Side-chain swaps in an antibody Fv against a phage ABA sandwich domain-containing protein

The Fv covers a surface of the phage ABA sandwich domain-containing protein made of the N-terminal helix, the strands that follow it and the edge of the C-terminal helix. All structures and binding outcomes here are predictions, with no measured affinities behind them.

Target sequence: MTEQQIIKTLATEVMGWRWIYHVELDLWGWHSPDEFRKGWNPLENIADAWMIVEKFKNGDPILRAKFAVLLPVIIYEIEPKDICKAAMKVVAEHYGN

Starting Fv: VH: QVQLVQSGAEVKKPGSSVKVSCKASGGSISSQAISWVRQAPGQGLEWMGWILQKYGLKNYAQKFQGRVIITADESSNTAYMELNSLKSEDTAVYYCAKLEFEEYGGYVAMEPGLLDIWGQGTMVTVSS VL: DIVLTQTPLSLPVSLGDQASISCRSSQSLLDSNGETFLHWYLQKPGQSPKLLIYKVSNRFSGVPDRFSGSGSGTDFTLKISRVEAEDLGVYFCSQGDEDGTVTFGAGTKLELK

Computed backbone of the complex, before any changes:
């Protein structure tokens, strides 16, 4: 998978966002019912990656547990790519079955 | 109800270009999302790209990026697909099809993969 | 990068038979909103493709009720309860992305024995 495909999968399958065209801004971005955002990159940006953590934290308890056990044990060693890798593994396991 | 009528069959030499037309009736071409799909003889379907002229939006399949140009002309109510640097492998029937989309609240969302109205197809033969 | 694998590639039948066509995706097509954008098209000999089934199981307007679609996740099936002569042709499954891109299966040719 390319980095773009990983970001797209995380945005759609984890965050529930749609890739949508904003008419007034004349650009594409990620849309949820209350927000529009561009330039989301959870592979490189810890704030963006932490949105994934918050989504699991506040979501389905089974998926939350599966996600949590895949993260590095040492908190200060958790990087954006670790979060994305864990989330991608949950996505593959949840939808692949 | 929109209908899509395509230009006639063409025979082309390798290295040349072809421009297939897709004329809309029953609605404005600029207000339709028009997708292009080709089918080589005895082969499956291959998506090439789409245009939604109302918003100046286009998307091309990576395989055709740099060789395909998709346009729409409101005055003739016609969409066009131009394929450059033709090879024998480009011999195919070329279809235009209407891609569904939604408009709401200052946003445009494409309907993933939903092609509900198809043109009759245009045979393009690339031979020496 | 989604690959759709159709089986069989050729399906010989007699008129009146039940037919079953499989489409398998390389990854789940279920989105976080519970939607699945898997569609089925029929291309009759000498014609353009026509939409049959959209979003797994919804029959498009004018499609007879002998056609049914089912499946979830990665595995999808199109069934014809009683094959008629007008049903002969090539069946394609497809999926799409939110940016309007489309992926097709290789097709299943429904033909007379």
């Amino acid at each position: 998978m390319t980095e773009q495909q990983i970001i797209k999968t995380l945005a759609t399958e984890v965050m529930g966002w749609r890739w949508i065209y904003h008419v007034e801004l004349d650009l594409w971005g990620w849309h949820s019912p209350d927000e529009f955002r561009k330039g989301w990159n959870p592979l490189e940006n810890i704030a963006d990656a932490w949105m994934i953590v918050e989504k699991f934290k506040n979501g389905d308890p089974i998926l939350r547990a599966k996600f949590a056990v895949l993260l590095p044990v040492i908190i200060y060693e958790i990087e954006p790519k670790d979060i994305c890798k864990a989330a991608m593994k949950v996505v593959a396991e949840h939808y692949g079955n | 109800q929109v209908q899509l009528v395509q230009s006639g069959a063409e025979v082309k030499k390798p290295g040349s270009s072809v421009k297939v037309s897709c004329k809309a009736s029953g609605g404005s071409i600029s207000s339709q999302a028009i997708s292009w799909v080709r089918q080589a003889p005895g082969q499956g379907l291959e998506w090439m790209g789409w245009i939604l002229q109302k918003y100046g939006l286009k998307n091309y399949a990576q395989k055709f990026q740099g060789r395909v140009i998709i346009t729409a002309d409101e005055s003739s109510n016609t969409a066009y697909m131009e394929l450059n640097s033709l090879k024998s492998e480009d011999t195919a029937v070329y279809y235009c099809a209407k891609l569904e989309f939604e408009e709401y609240g200052g946003y445009v969302a494409m309907e993933p993969g939903l092609l509900d109205i198809w043109g009759q197809g245009t045979m393009v033969t690339v031979s020496s | 990068d989604i690959v759709l694998t159709q089986t069989p590639l050729s399906l010989p039948v007699s008129l009146g038979d039940q037919a079953s066509i499989s489409c398998r995706s390389s990854q789940s097509l279920l989105d976080s909103n519970g939607e699945t954008f898997l569609h089925w098209y029929l291309q009759k000999p000498g014609q353009s493709p026509k939409l049959l089934i959209y979003k797994v199981s919804n029959r498009f307007s004018g499609v007879p009720d002998r056609f049914s679609g089912s499946g979830s996740g990665t595995d999808f099936t199109l069934k014809i309860s009683r094959v008629e002569a007008e049903d002969l042709g090539v069946y394609f499954c497809s999926q799409g992305d939110e940016d309007g891109t489309v992926t097709f299966g290789a097709g299943t040719k429904l033909e007379l024995k």

Numbering runs sequentially along each chain. Binder residues are marked VH or VL, and unmarked residues belong to the target. At the start, CDR-H3 pairs its backbone with target Y21 and V23, CDR-H2 lies against Y21, V23 and W28, and CDR-L1 and CDR-L3 reach toward the N-terminal helix. Each variant is made from the incumbent, the best design so far, and compared with it.

The first variant combines VH L57M with VL E98R, and its predicted affinity is lower. VH L57 had rested against Y21 and W28, and VL E98 against W19. The variant cannot be placed reliably, so its contacts are unknown, though arginine might be repelled by nearby K8. The starting design stays.

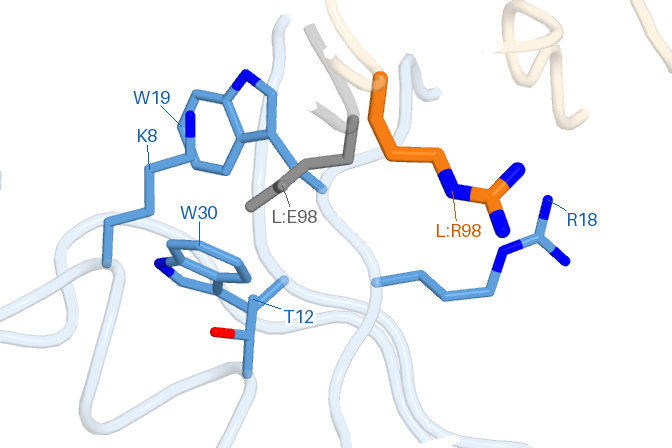
VL E98R near target K8, W19 and W30, with the old side chain gray, the new one orange and target residues blue. Here and below, any dashes link polar atoms that lie close in one sampled model; the text goes by what most predictions agree on, which may be fewer bonds.

VH Y55G and V108W with VL D31R and E98R give a poorer predicted binder, which is dropped. Glycine removes the VH 55 ring that met Y21 and V23, tryptophan adds bulk where VH V108 paired with Y21, and arginines replace acids near E13 and W19. The pose is again uncertain, so no single cause can be identified.

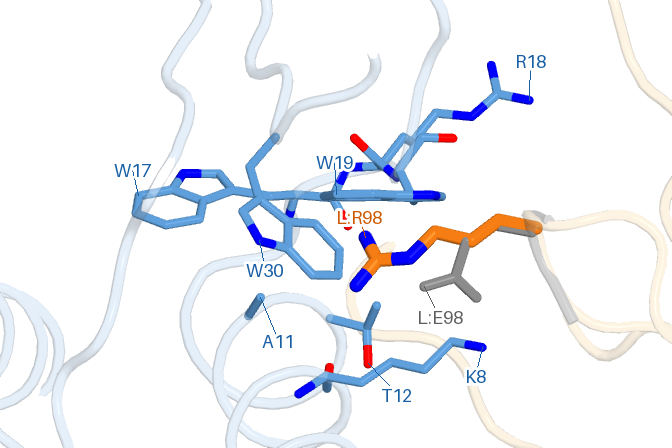
VL E98R near target K8, W19 and W30, with the variant laid onto the earlier pose.

With VL L30A and D99E, predicted affinity is essentially unchanged, and the incumbent remains. VL 30 only grazes the target with either side chain. The longer acid at VL 99 trades a salt bridge with K8 for a hydrogen bond and packing with W19, while VH W50 leaves W28. These changes may roughly cancel.

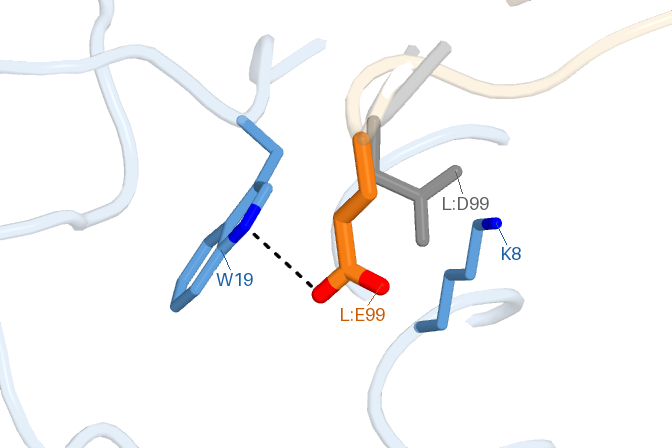
VL D99E beside target K8 and W19.

Swapping in VH Y55R and G106S with VL S28N and L30V lowers predicted affinity. Previously, VH Y55 met Y21 and V23, VH G106 bonded to the V23 backbone, and both VL residues lay near Y95. No dependable pose emerges to explain the loss, although this is another poorer variant lacking the VH 55 ring. It is set aside.

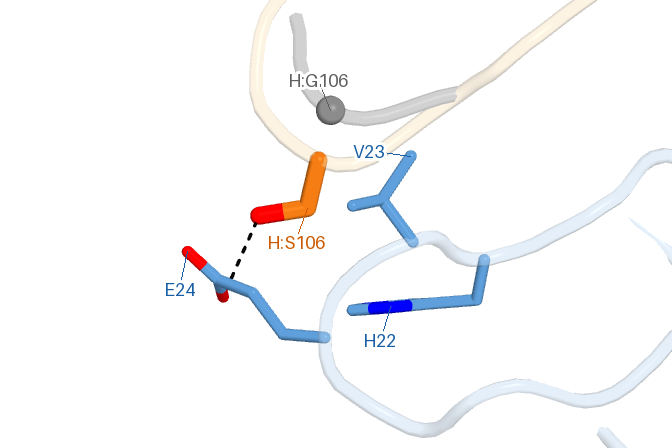
VH G106S beside target H22, V23 and E24.

VH G106L with A109Q binds about as well as the incumbent in the prediction and is not kept. Leucine preserves the backbone bond to V23 and adds contact with H22 and E24, while glutamine lies against I20 as alanine did. Both sites evidently have room for larger side chains.

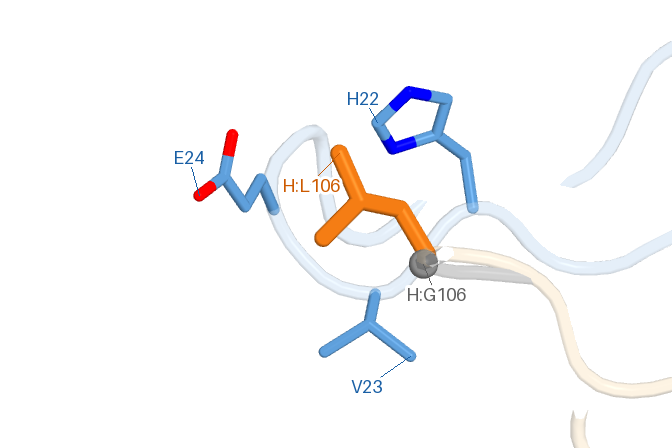
VH G106L beside target H22, V23 and E24.

VL L30F and E98L make a better predicted binder, which becomes the incumbent. VL 30 goes from brushing E13 and Y95 to lying against K8 and T12, and VL L98 reaches W30 as well as W19. A nonpolar side chain plausibly suits these tryptophans better than a carboxylate, which is costly to bury. The gain comes despite VH W50, VH A109 and VL S28 losing contact with W28, I20 and Y95, respectively.

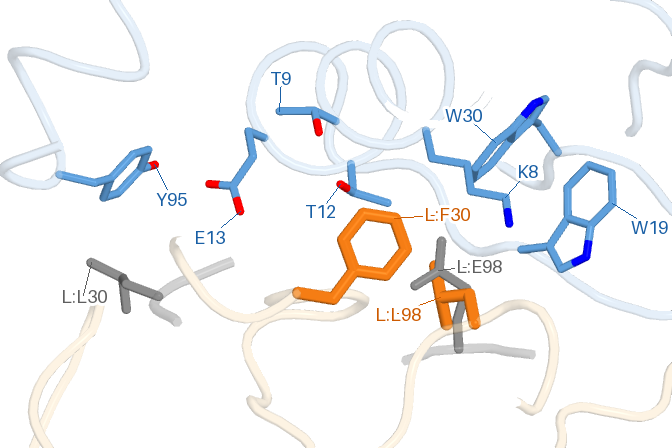
VL E98L and L30F among target K8, T12, W19 and W30.

Predicted affinity is higher for VH Y107L with VL Q27Y and N33Y, and all are carried forward. VH L107 keeps I20, H22 and H31 but gives up F36. VL Y27 settles against M1 and Q5, which glutamine only skimmed, whereas VL Y33 loses the asparagine's contact with R18 and finds no stable partner. K8 contact passes from VL F30 to VL L98. Better coverage of the N-terminus may explain the gain.

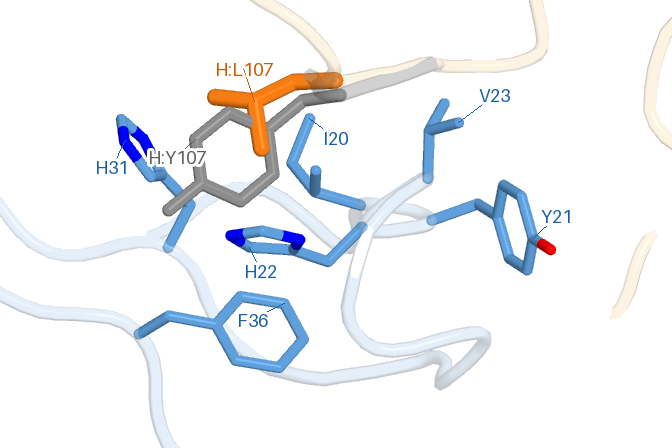
VH Y107L among target I20, H22, H31 and F36.

VH E102R together with VL D31H raises predicted affinity and gives a new incumbent. VH 102 loses its salt bridge to R18 and gains nothing in return. VL 31, previously disengaged, now bonds through its backbone to T9 and lies against E13, Y95 and G96; removing an acid near E13 may relieve repulsion. VL Y33 also engages, contacting T12 and R18 and bonding to the W19 backbone. A better-seated CDR-L1 appears to outweigh the lost salt bridge.

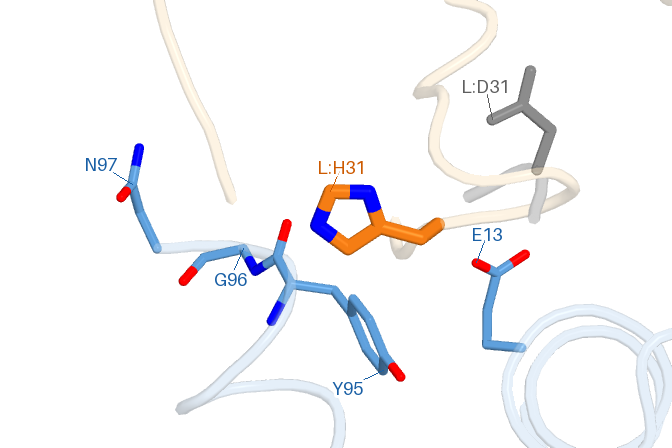
VL D31H near target E13, Y95 and G96, with the old binder laid onto the new pose.

For VH M110W and VL H31N, predicted affinity is far lower, and the incumbent stands. VH 110 contacts W28 either way, and VH Y55 gains Y21. VL N31, however, exchanges the histidine's contacts for a backbone bond to E13, and VL Y33 loses its hold on T12, E13 and W19. This suggests that the histidine helps position the loop, though the bulky tryptophan could also contribute.

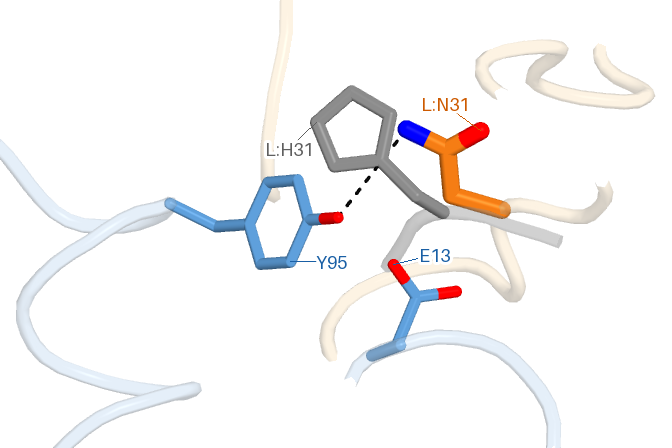
VL H31N near target E13 and Y95, with the old binder laid onto the new pose.

The variant carrying VH A109Q and VL S32A is a better predicted binder and takes over as incumbent. Where VH A109 only grazed W19 and I20, glutamine lies along I20 and hydrogen-bonds to R18. VL A32 fits against T12 more closely than serine, and VL F30 regains K8 as VL Y27 leaves M1. The same glutamine made no R18 bond in the earlier neutral variant, perhaps because VH E102 then occupied that arginine.

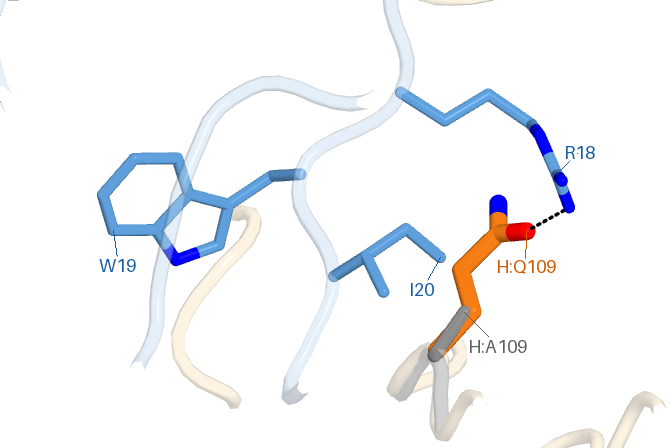
VH A109Q beside target R18, W19 and I20.

VH L107S with VL H31N and Y33L is a much poorer predicted binder and is discarded. Serine retains I20 but falls short of H22 and H31. VL N31 again bonds to E13 instead of T9, and VL L33 merely brushes R18, without the tyrosine's links to T12, E13 and W19. VL F30 slides from Q5 and K8 to E13, and VL G34 loses its E13 bond. New VL Y27 contacts with M1 and Q5 apparently cannot offset damage to both loops.

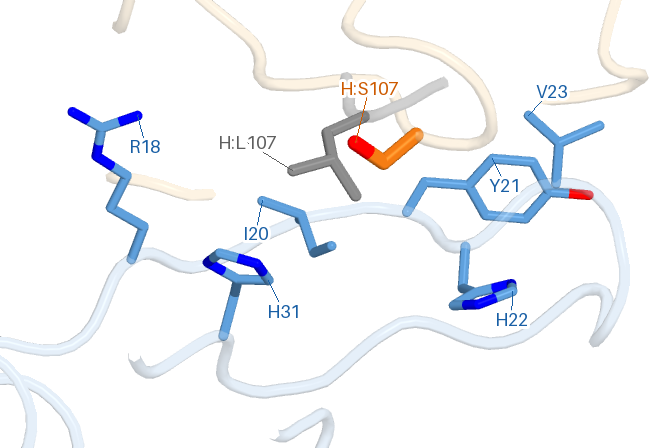
VH L107S among target I20, H22 and H31.

VH Q53G and G106L leave predicted affinity about level, so the incumbent is retained. VH 53 stays clear of the target in both forms. VH L106 keeps the V23 backbone bond and adds packing with V23 and E24, again without evident benefit.

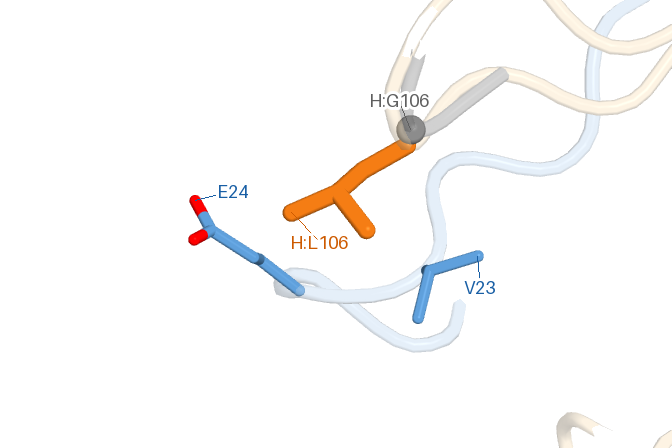
VH G106L beside target V23 and E24.

Combining VH L107Y and Q109E with VL F30V and L98E makes predicted affinity much lower, and the swaps are dropped. The pose shifts. VH Y107 recovers F36, and both VH E109 and VL E35 form salt bridges with R18. But VL V30 leaves Q5 and K8 for Y95, VL E98 loses K8 and W30, and VL 31 to 33 lose contacts with T9 and T12. The added charge pairs seem a poor exchange for the grip on the helix.

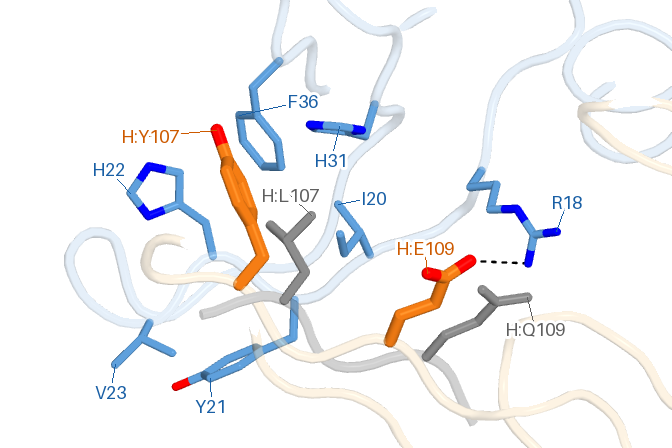
VH L107Y and Q109E near target R18, I20, H22, H31 and F36.

With VH Q53G, F101H and G106L plus VL F30L, predicted affinity is higher, and this becomes the incumbent. VH 53 and 101 have no lasting target contact before or after, and VH L106 again adds packing with V23 and E24. VL L30 keeps the phenylalanine's contacts with Q5 and K8, and VL S28 gains a backbone bond to Q5. Because Q53G and G106L were neutral together, the gain probably needs F101H or F30L; the smaller VL 30 may let the loop sit closer.

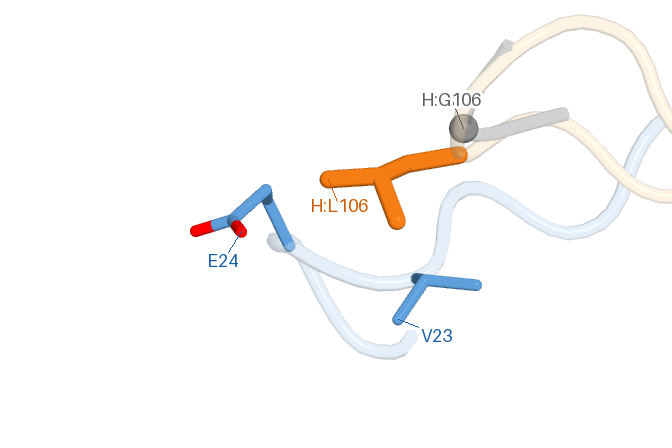
VH G106L next to target V23 and E24.

VH Q109V and VL Y33M yield a far poorer predicted binder, which is not kept. Valine still meets I20 but cannot hydrogen-bond to R18, and methionine holds none of the tyrosine's contacts. VL S28 and L30 leave Q5, and VH L57 leaves W28, while VH L106 gains H22 and VL H31 bonds to E13. Weakening the hold on R18 from both chains may underlie the large loss.

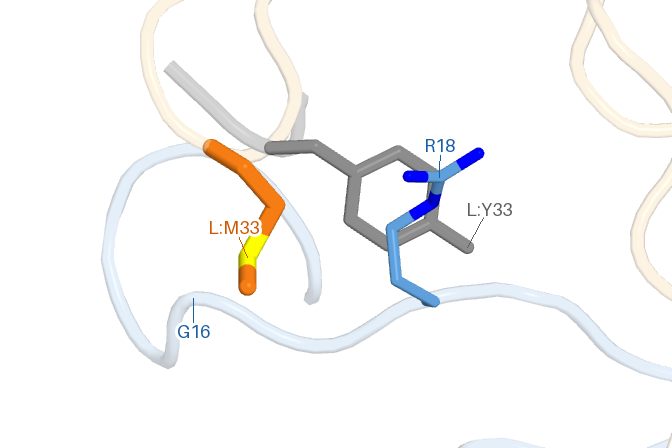
VL Y33M near target G16 and R18, with the old binder laid onto the new pose.

Predicted affinity is lower with VL S28G, A32V and Y33M, leaving the incumbent in place. VL V32 still meets T12, but VL G28 loses the Q5 bond and VL M33 only skims R18. VL L30, H31 and G34 also lose links to Q5, T9 and E13, respectively. CDR-L1 again loosens without the tyrosine, although no variant changes that residue alone.

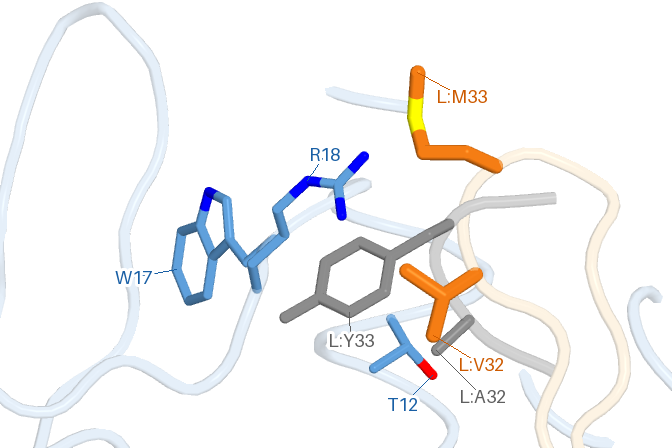
VL Y33M and A32V near target T12, W17 and R18, with the old binder laid onto the new pose.

The best design overall is a far better predicted binder than the start, with a confidently modelled interface. It carries VH Q53G, F101H, E102R, G106L, Y107L and A109Q, and VL Q27Y, D31H, S32A, N33Y and E98L; VL 30 is back to leucine.

Final Fv: VH: QVQLVQSGAEVKKPGSSVKVSCKASGGSISSQAISWVRQAPGQGLEWMGWILGKYGLKNYAQKFQGRVIITADESSNTAYMELNSLKSEDTAVYYCAKLEHREYGLLVQMEPGLLDIWGQGTMVTVSS VL: DIVLTQTPLSLPVSLGDQASISCRSSYSLLHAYGETFLHWYLQKPGQSPKLLIYKVSNRFSGVPDRFSGSGSGTDFTLKISRVEAEDLGVYFCSQGDLDGTVTFGAGTKLELK

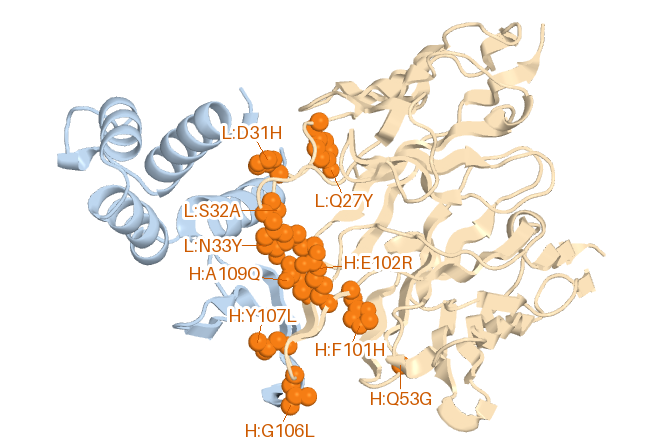
The final complex, with the target pale blue, the binder pale orange and side chains that differ from the start as orange spheres.

The predictions favor a binder that holds the N-terminal helix and the strands together, though every preference is inferred from combined swaps. Along the helix, they favor an aromatic ring at VL 27, leucine at VL 30 against Q5 and K8, histidine at VL 31 by E13 and Y95, and a small nonpolar residue at VL 32 against T12. Tyrosine at VL 33 links the helix to R18 and W19. VL 98 suits a hydrophobic side chain among K8, W19 and W30, while VL D97 keeps its salt bridge with K8.

On the strands, the predictions favor preserving the backbone pairing of VH 106 and 108 with V23 and Y21, leucine at VH 107 against I20, H22 and H31, and glutamine at VH 109 to bond with R18. VH W50, Y55 and L57 cover Y21, V23 and W28. The changes to avoid are those recurring in poorer predicted binders: charge at VL 98, asparagine at VL 31, an aliphatic replacement for VL Y33 and loss of the VH 55 ring. Salt bridges to R18 appear not to be worth loosening CDR-L1 from the helix.